The target is the NAD(+)--protein-arginine ADP-ribosyltransferase of Corynebacterium, perhaps only one domain of it. Enzymes of this family transfer ADP-ribose from NAD(+) onto arginine side chains.

Target sequence: MSDDVGAQQVAEALDMAARHTPLKRDVLMWRGVRNWQAVFGETDLSGLPGLEIDQRRFTAVSTDRSVAEEEFTTFGKAGALLKMTVRKGTPGVWMPANGSQELAYQQEFLVPPGAIMKVIKVEKGELPTIHVELSNE

The binder is a nanobody, a single antibody domain that reaches its target mainly through three loops, CDR1 to CDR3. Both chains are numbered sequentially from their first residue.

Starting binder: QVKLEESGGGLVQAGRSLRLSCAASEHTFSGIAMGWFRQAPGKERESVAVIILSTGTTSYADSVKGRFTISRDNAKKTLYLQMNSLKPEDTAVYYCAALSFRGGLYASWGQGTQVTVSS

Predicted structure:
């Protein structure tokens, strides 16, 4: 946030605009997390299914799995890949391709605060895949 | 840093119109959104209008809906605010902003242009 007088007003303005651009269908998206224990407040993967977590910040999610996976390469043992069903009606804005309005490439969707993330299941392993649903209720 | 320069402000009678312009550097139009904000004396800066750069979707504060229109000219790298049916309560310094996201929200602001609406 540069010079950030008005940072709250900026976030509110973007939130309002995002509410005019909800997803028109369910979309599969991906997000890497550096520390799933901190994200979910748990120490054991078996405790995750059924948890619901309010998203209190703007959240960037990607349609490209490899982009999300790149976030893992510097993480410790608590990294995970979120495989997310982002439900129809979820507000957000597509982030344009870097540097050009002519490119139709849109790999990331920026979701405002207030979405609920529900854990559906976990695929255990060295790099777990946590299946989640994201919706705006 | 993005550089933004507002122009078009001034003194105007209520009921009349003004058009604000925001000239941007060549790289400004690569963010998520651009918008107009305003700050009246003694009040917090508030959002007036926002345009999402990827879709052209617009959003307006309730107090200006139907009177103000945000638009852009990508070739000229210019953002506009058409302000019709001006009211004394529209008096404020108007700021252009460019909004982006890189692990968090970032805003770059212009210096502002004064709009004064007399009754």
């Amino acid at each position: 946030m540069s010079d950030d007088v008005g940072a709250q007003q900026v976030a509110e303005a973007l939130d309002m605009a995002a509410r005019h651009t909800p997803l028109k269908r369910d979309v599969l998206m991906w997000r890497g997390v550096r520390n799933w224990q901190a994200v979910f407040g748990e120490t054991d993967l078996s405790g995750l299914p059924g948890l619901e977590i309010d998203q209190r910040r703007f959240t960037a999610v990607s349609t490209d799995r490899s982009v999300a996976e790149e976030e893992f390469t510097t993480f410790g043992k608590a990294g995970a890949l979120l495989k997310m069903t982002v439900r129809k009606g979820t507000p957000g804005v597509w982030m344009p391709a870097n540097g050009s309005q002519e490119l139709a490439y849109q790999q990331e969707f920026l979701v405002p605060p207030g979405a609920i993330m529900k854990v559906i299941k976990v695929e255990k392993g060295e790099l777990p895949t946590i299946h989640v649903e994201l919706s705006n209720e | 840093q993005v550089k933004l320069e507002e122009s078009g402000g001034g003194l105007v009678q209520a009921g009349r119109s003004l058009r604000l312009s925001c000239a941007a550097s060549e790289h400004t139009f690569s963010g998520i959104a651009m918008g107009w904000f305003r700050q009246a004396p003694g009040k917090e800066r508030e959002s007036v209008a926002v345009i999402i750069l990827s879709t052209g979707t617009t959003s307006y504060a309730d107090s200006v809906k139907g009177r103000f229109t945000i638009s852009r000219d990508n070739a000229k790298k210019t953002l506009y605010l058409q302000m019709n049916s001006l009211k004394p309560e529209d008096t404020a310094v108007y700021y252009c902003a460019a909004l982006s996201f890189r692990g968090g929200l970032y805003a770059s602001w212009g210096q502002g242009t004064q709009v004064t609406v007399s009754s």

The site is mostly nonpolar. One helical stretch of the target offers V10, A13, L14, M16 and A17, with Q9 as a polar spot at its edge. Beside it lie F58, A60 and L110, and a loop carrying V93, W94 and M95. In the starting model, the binder's CDR3 covers V10, L14 and the F58 patch, CDR2 sits over A17 and V93, and CDR1 contributes I32. The structures here are predicted, and every verdict on binding is likewise computed, from how well a structure prediction model scores the interface; nothing has been measured.

## L53S + A107N

When L53S and A107N are introduced together, the modelled complex with the target is weaker, so the starting design remains the incumbent. L53, in CDR2, has no lasting contact with the target, and neither does its serine replacement. A107, in CDR3, rests against the target's V10; N107 keeps that contact and adds a hydrogen bond from its backbone to S2. The extra bond evidently doesn't rescue the mutant, and the contacts don't show why it loses.

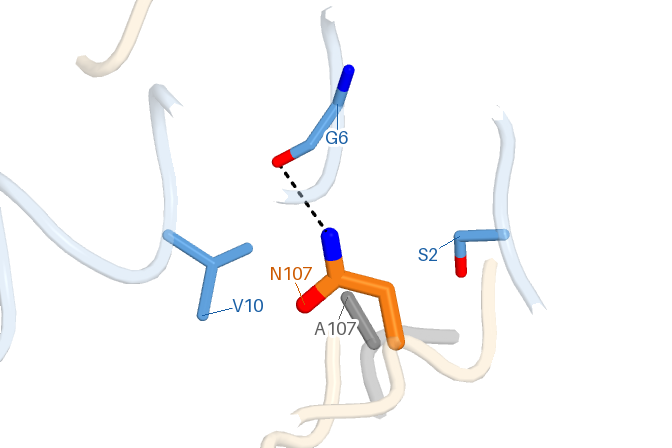
Close-up of A107N with target residues S2, G6 and V10; the old side chain is gray, the new one orange and the target blue. In every panel, a dashed line is a polar contact in that particular model; the text goes by what most predictions agree on, which may be fewer bonds.

## S59W + A107L

If you make S59W and A107L in this binder, predicted binding to the target goes down, and the incumbent stands. S59, in CDR2, sits against A17, whereas W59 lies against A13 and M16. L107 spreads from V10 onto G6 and A7. The binder shifts, and framework contacts disappear: F37 leaves A13, E44 loses its hydrogen bond to Q9, and W109 leaves V10. Perhaps the larger side chains gain local contact at the expense of the overall fit, though the pair can't say which one matters.

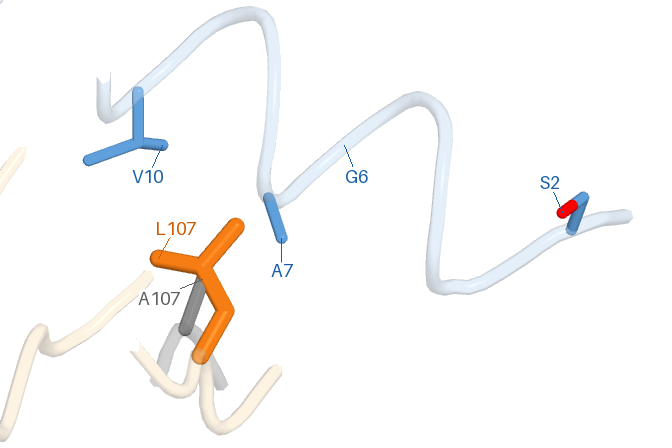
Close-up of A107L with target residues S2, G6, A7 and V10.

## Y106T + A107D

After Y106T and A107D, the binder is predicted to hold on to the target far more loosely than the incumbent does, and the mutant is dropped. Y106 only grazes S2 beforehand, while A107 touches V10. Afterwards the model can't place either residue reliably, so there are no new contacts to interpret. A negative charge brought up to nonpolar V10 is a plausible culprit, but Y106T changes at the same time.

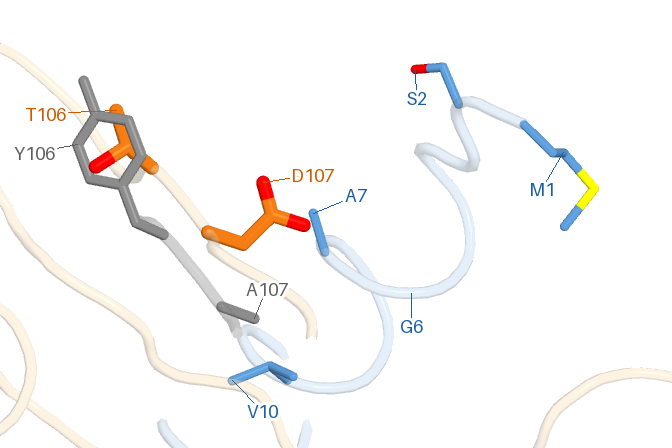
Close-up of A107D and Y106T with target residues M1, S2, G6, A7 and V10.

## F29Q + A107N

For the double mutant F29Q and A107N, the computed call is weakened binding relative to the incumbent, which is kept. F29, in CDR1, makes a hydrogen bond to Q101 through its backbone, and A107 again rests on V10. Neither new residue is placed with confidence. A107N has now lost in two different pairings, which counts mildly against it, but neither pairing isolates it.

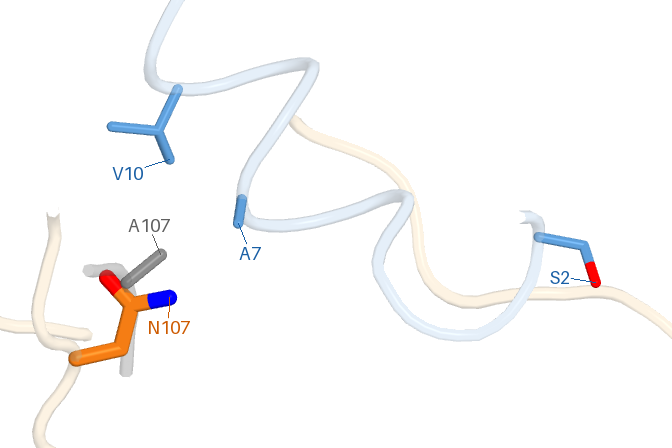
Close-up of A107N with target residues S2, A7 and V10.

## T58S + L99V

T58S with L99V is predicted to have practically no effect on binding, so the incumbent isn't replaced. In CDR2, S58 brushes H20 just as T58 does. In CDR3, V99 still sits on V10, as L99 does. Elsewhere, E44 loses its hydrogen bond to Q9 while F37 reaches Q9 and W109 reaches G6. The likely reason for the tie is that valine, though smaller, is still nonpolar enough for V10.

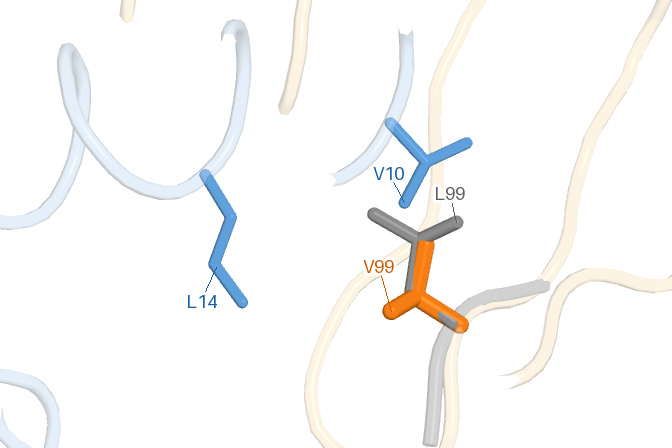
Close-up of L99V with target residues V10 and L14.

## S59G

If S59G were made, binding of this binder to the target would probably be about the same, by this prediction, and the incumbent carries on. S59's contact with A17 gives way to a light touch on M16 and H20. The binder resettles: F37 and the backbone of R45 engage Q9 and V50 reaches A13, while E44 loses its bond to Q9 and A107 leaves V10. This mutation stands alone, so it suggests that the serine side chain is dispensable.

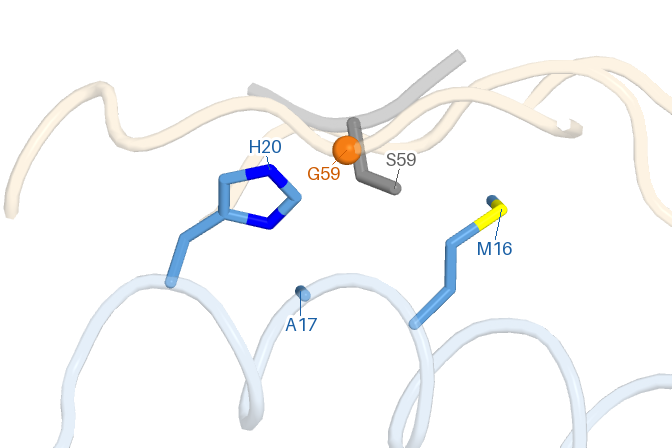
Close-up of S59G with target residues M16, A17 and H20.

## A33D + S54L

When A33D and S54L are introduced, the modelled complex with the target is weaker, and the incumbent holds its place. A33, in CDR1, grazes L14; D33 grazes M95 instead. In CDR2, the side chain of S54 hydrogen-bonds to the backbone of W94, and L54 trades that bond for nonpolar contact with W94, M95 and P96. The binder also shifts, with I32 leaving M95 and L99 leaving V10. The lost hydrogen bond and the charge placed near nonpolar residues are both reasonable suspects, and the pair doesn't separate them.

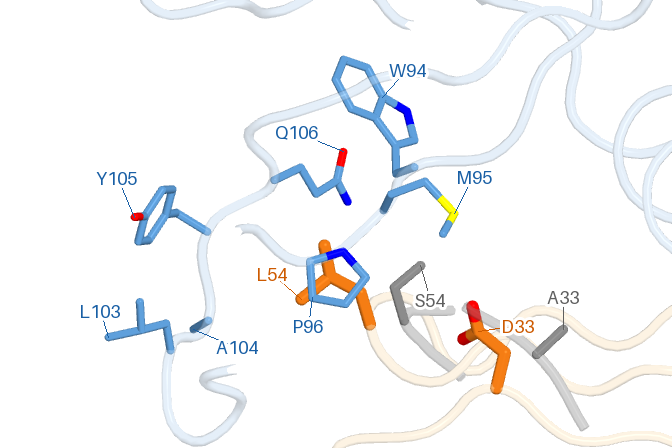
Close-up of S54L and A33D with target residues W94, M95, P96, L103, A104, Y105 and Q106.

## F101W

If you make F101W in this binder, predicted binding to the target goes up, and this mutant becomes the new incumbent. F101, in CDR3, sits among F58, A60, M95 and L110, and W101 touches the same four residues. The probable gain is size: tryptophan is a larger aromatic and can cover more of the same nonpolar patch. As a single mutation, it earns the credit by itself.

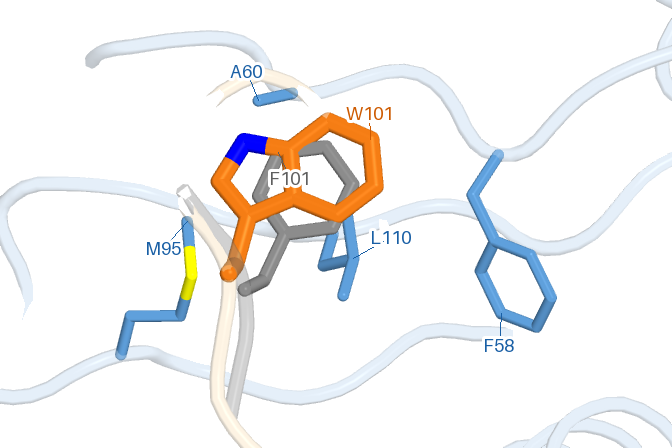
Close-up of F101W with target residues F58, A60, M95 and L110.

## F29N + I52F

After F29N and I52F, the binder is predicted to grip the target much more loosely than the incumbent does, so W101 goes forward without them. By now F29 merely grazes Q101, while I52, in CDR2, fits against A17 and V93. The model places neither N29 nor F52 with confidence. The bulkier phenylalanine may not suit the space that isoleucine fills, but the change at position 29 can't be excluded.

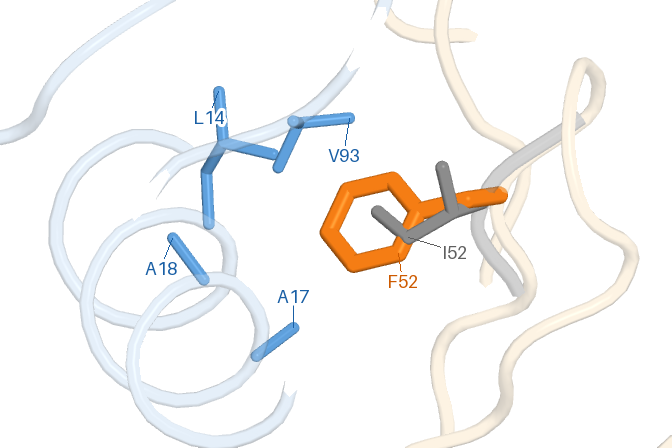
Close-up of I52F with target residues L14, A17, A18 and V93.

## L99F + Y106S

For L99F with Y106S, the computed call is improved binding relative to the incumbent, and both mutations are carried forward. L99 touches only V10, whereas F99 reaches V10, A13 and L14. Position 106 has no lasting contact before or after. I32 gives up L14 in the exchange. The larger nonpolar surface of phenylalanine is the likelier source of the gain, although Y106S hasn't been tested apart from it.

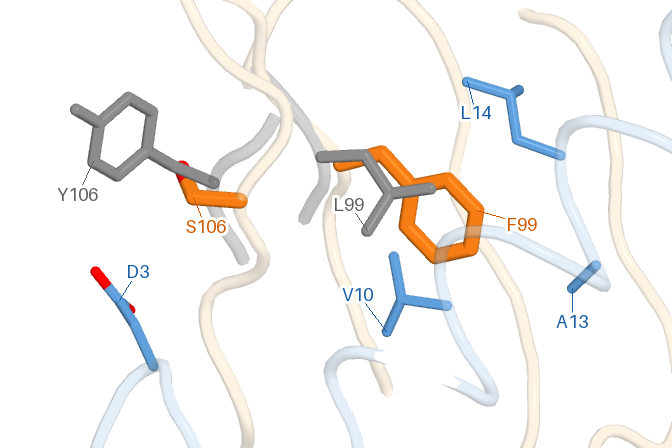
Close-up of L99F and Y106S with target residues D3, V10, A13 and L14.

## S59E

S59E is predicted to weaken binding, and the incumbent is unchanged. S59 rests on A17; E59 lies against A13 and M16. I32 regains L14, but F37 loses A13, V50 loses A17 and T57 loses H20. Since glycine is tolerated here, the missing serine is probably not the problem. More likely it is the glutamate itself, which sets a charge beside nonpolar residues.

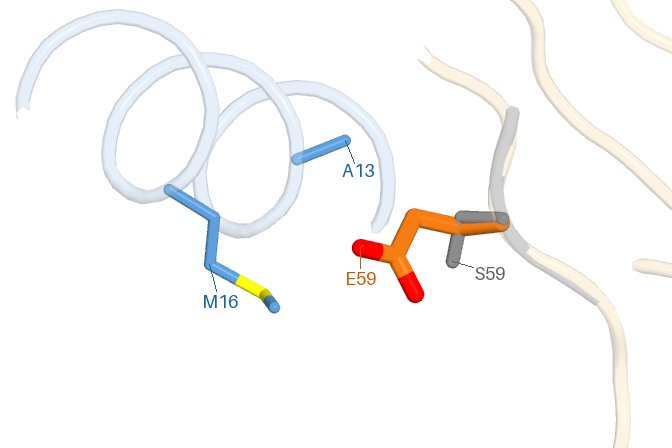
Close-up of S59E with target residues A13 and M16, the old binder laid onto the new pose.

## L105R + S106K

If L105R and S106K were made, binding of this binder to the target would probably be badly compromised, according to the model, and the incumbent remains. L105, in CDR3, nestles among V10, A11, L14 and F58, and R105 keeps none of them. S106 has no steady contact, nor does K106. The binder shifts, and F99 loses A13 and L14 as well. Swapping a nonpolar side chain for a charged one in such greasy surroundings is the natural explanation, with the caveat that K106 adds a second charge.

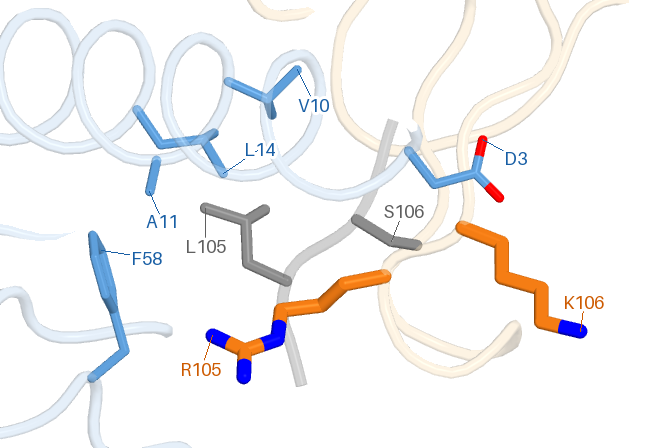
Close-up of L105R and S106K with target residues D3, V10, A11, L14 and F58.

## G31A

When G31A is introduced, the modelled complex with the target is weaker, and G31 stays. Glycine and alanine at this CDR1 position both just graze P96. The changes are elsewhere: F37 swaps V10 and A13 for G6, V50 leaves A17, I32 picks up L14 and S47 picks up Q9. The direct contact doesn't explain the loss, which goes along with a shift of the whole binder.

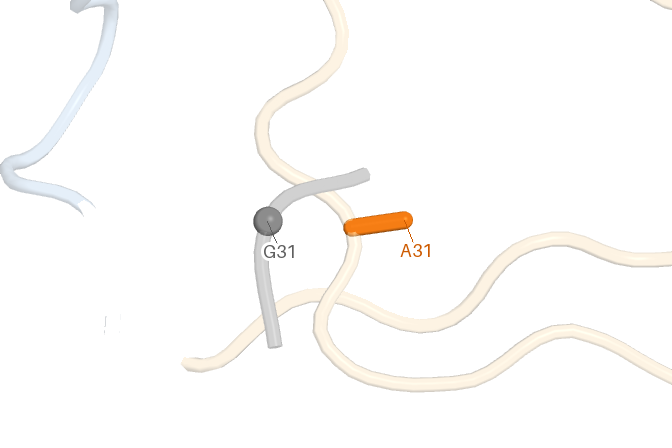
Close-up of G31A, with no target residue close enough to be drawn.

## T55D + S59K

If you make T55D and S59K in this binder, predicted binding to the target goes down sharply, and neither is kept. D55 grazes T21 as T55 does. K59 moves from A17 to M16, while F37 loses A13, V50 loses A17 and T57 loses H20. Charge near a nonpolar surface again seems the likely fault, but two charged residues arrive together and can't be told apart.

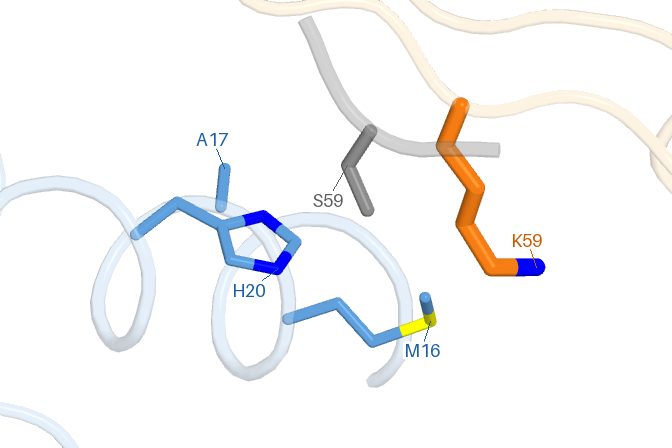
Close-up of S59K with target residues M16, A17 and H20.

## F29S + I52L

After F29S and I52L, the binder is predicted to hold on to the target more tightly than the incumbent does, and it takes over. F29 has no steady contact at this stage, and S29 only brushes G99. L52 keeps both of I52's partners, A17 and V93, and I32 regains L14. Leucine is as nonpolar as isoleucine and about the same size, so the contacts don't reveal where the gain comes from, or which mutation supplies it.

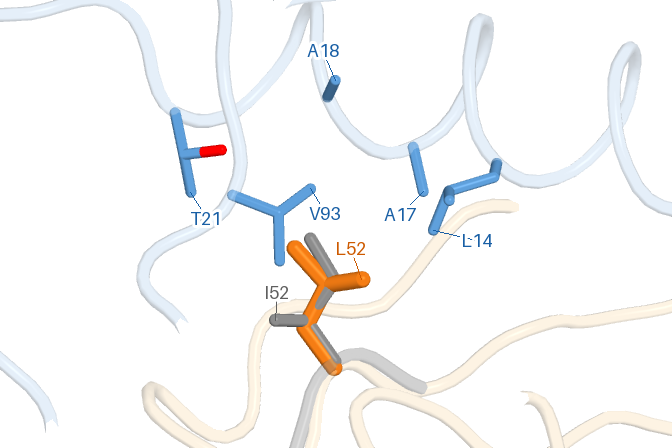
Close-up of I52L with target residues L14, A17, A18, T21 and V93.

## The best design

This last mutant is the overall best, predicted to bind far better than the starting design. It carries F29S, I52L, L99F, F101W and Y106S.

Final binder: QVKLEESGGGLVQAGRSLRLSCAASEHTSSGIAMGWFRQAPGKERESVAVILLSTGTTSYADSVKGRFTISRDNAKKTLYLQMNSLKPEDTAVYYCAAFSWRGGLSASWGQGTQVTVSS

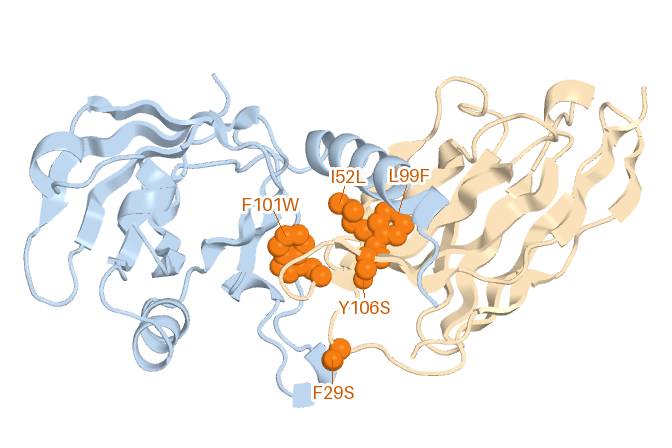
The whole final complex, with the target pale blue, the binder pale orange and the side chains that differ from the start as orange spheres.

## What this target wants from a binder

The predictions favor a nonpolar binder surface with a few well-placed polar contacts. CDR3 carries much of it. Position 101 wants a large aromatic against F58, A60, M95 and L110, and tryptophan there is the clearest single gain. Position 99 wants a nonpolar side chain over V10: valine roughly matches leucine, and phenylalanine, which also reaches A13 and L14, looks better still, though each was tried with a partner. Position 105 is best left as leucine, with arginine a likely mistake.

In CDR2, position 52 suits a branched nonpolar residue against A17 and V93; leucine does well in company, while phenylalanine appears in a poor pair. S54 is worth keeping for its hydrogen bond to the backbone of W94, though its only replacement came alongside A33D. Position 59 should stay small: serine and glycine score alike, glutamate loses by itself, and tryptophan and lysine lose in pairs.

In CDR1, keep G31. Position 29 is unsettled, since polar replacements fall on both sides. A107 is also best kept, as asparagine, leucine and aspartate all appear only in losing pairs. Above all, avoid setting charges against the nonpolar helix, and be wary of bulk that adds contacts but shifts the binder.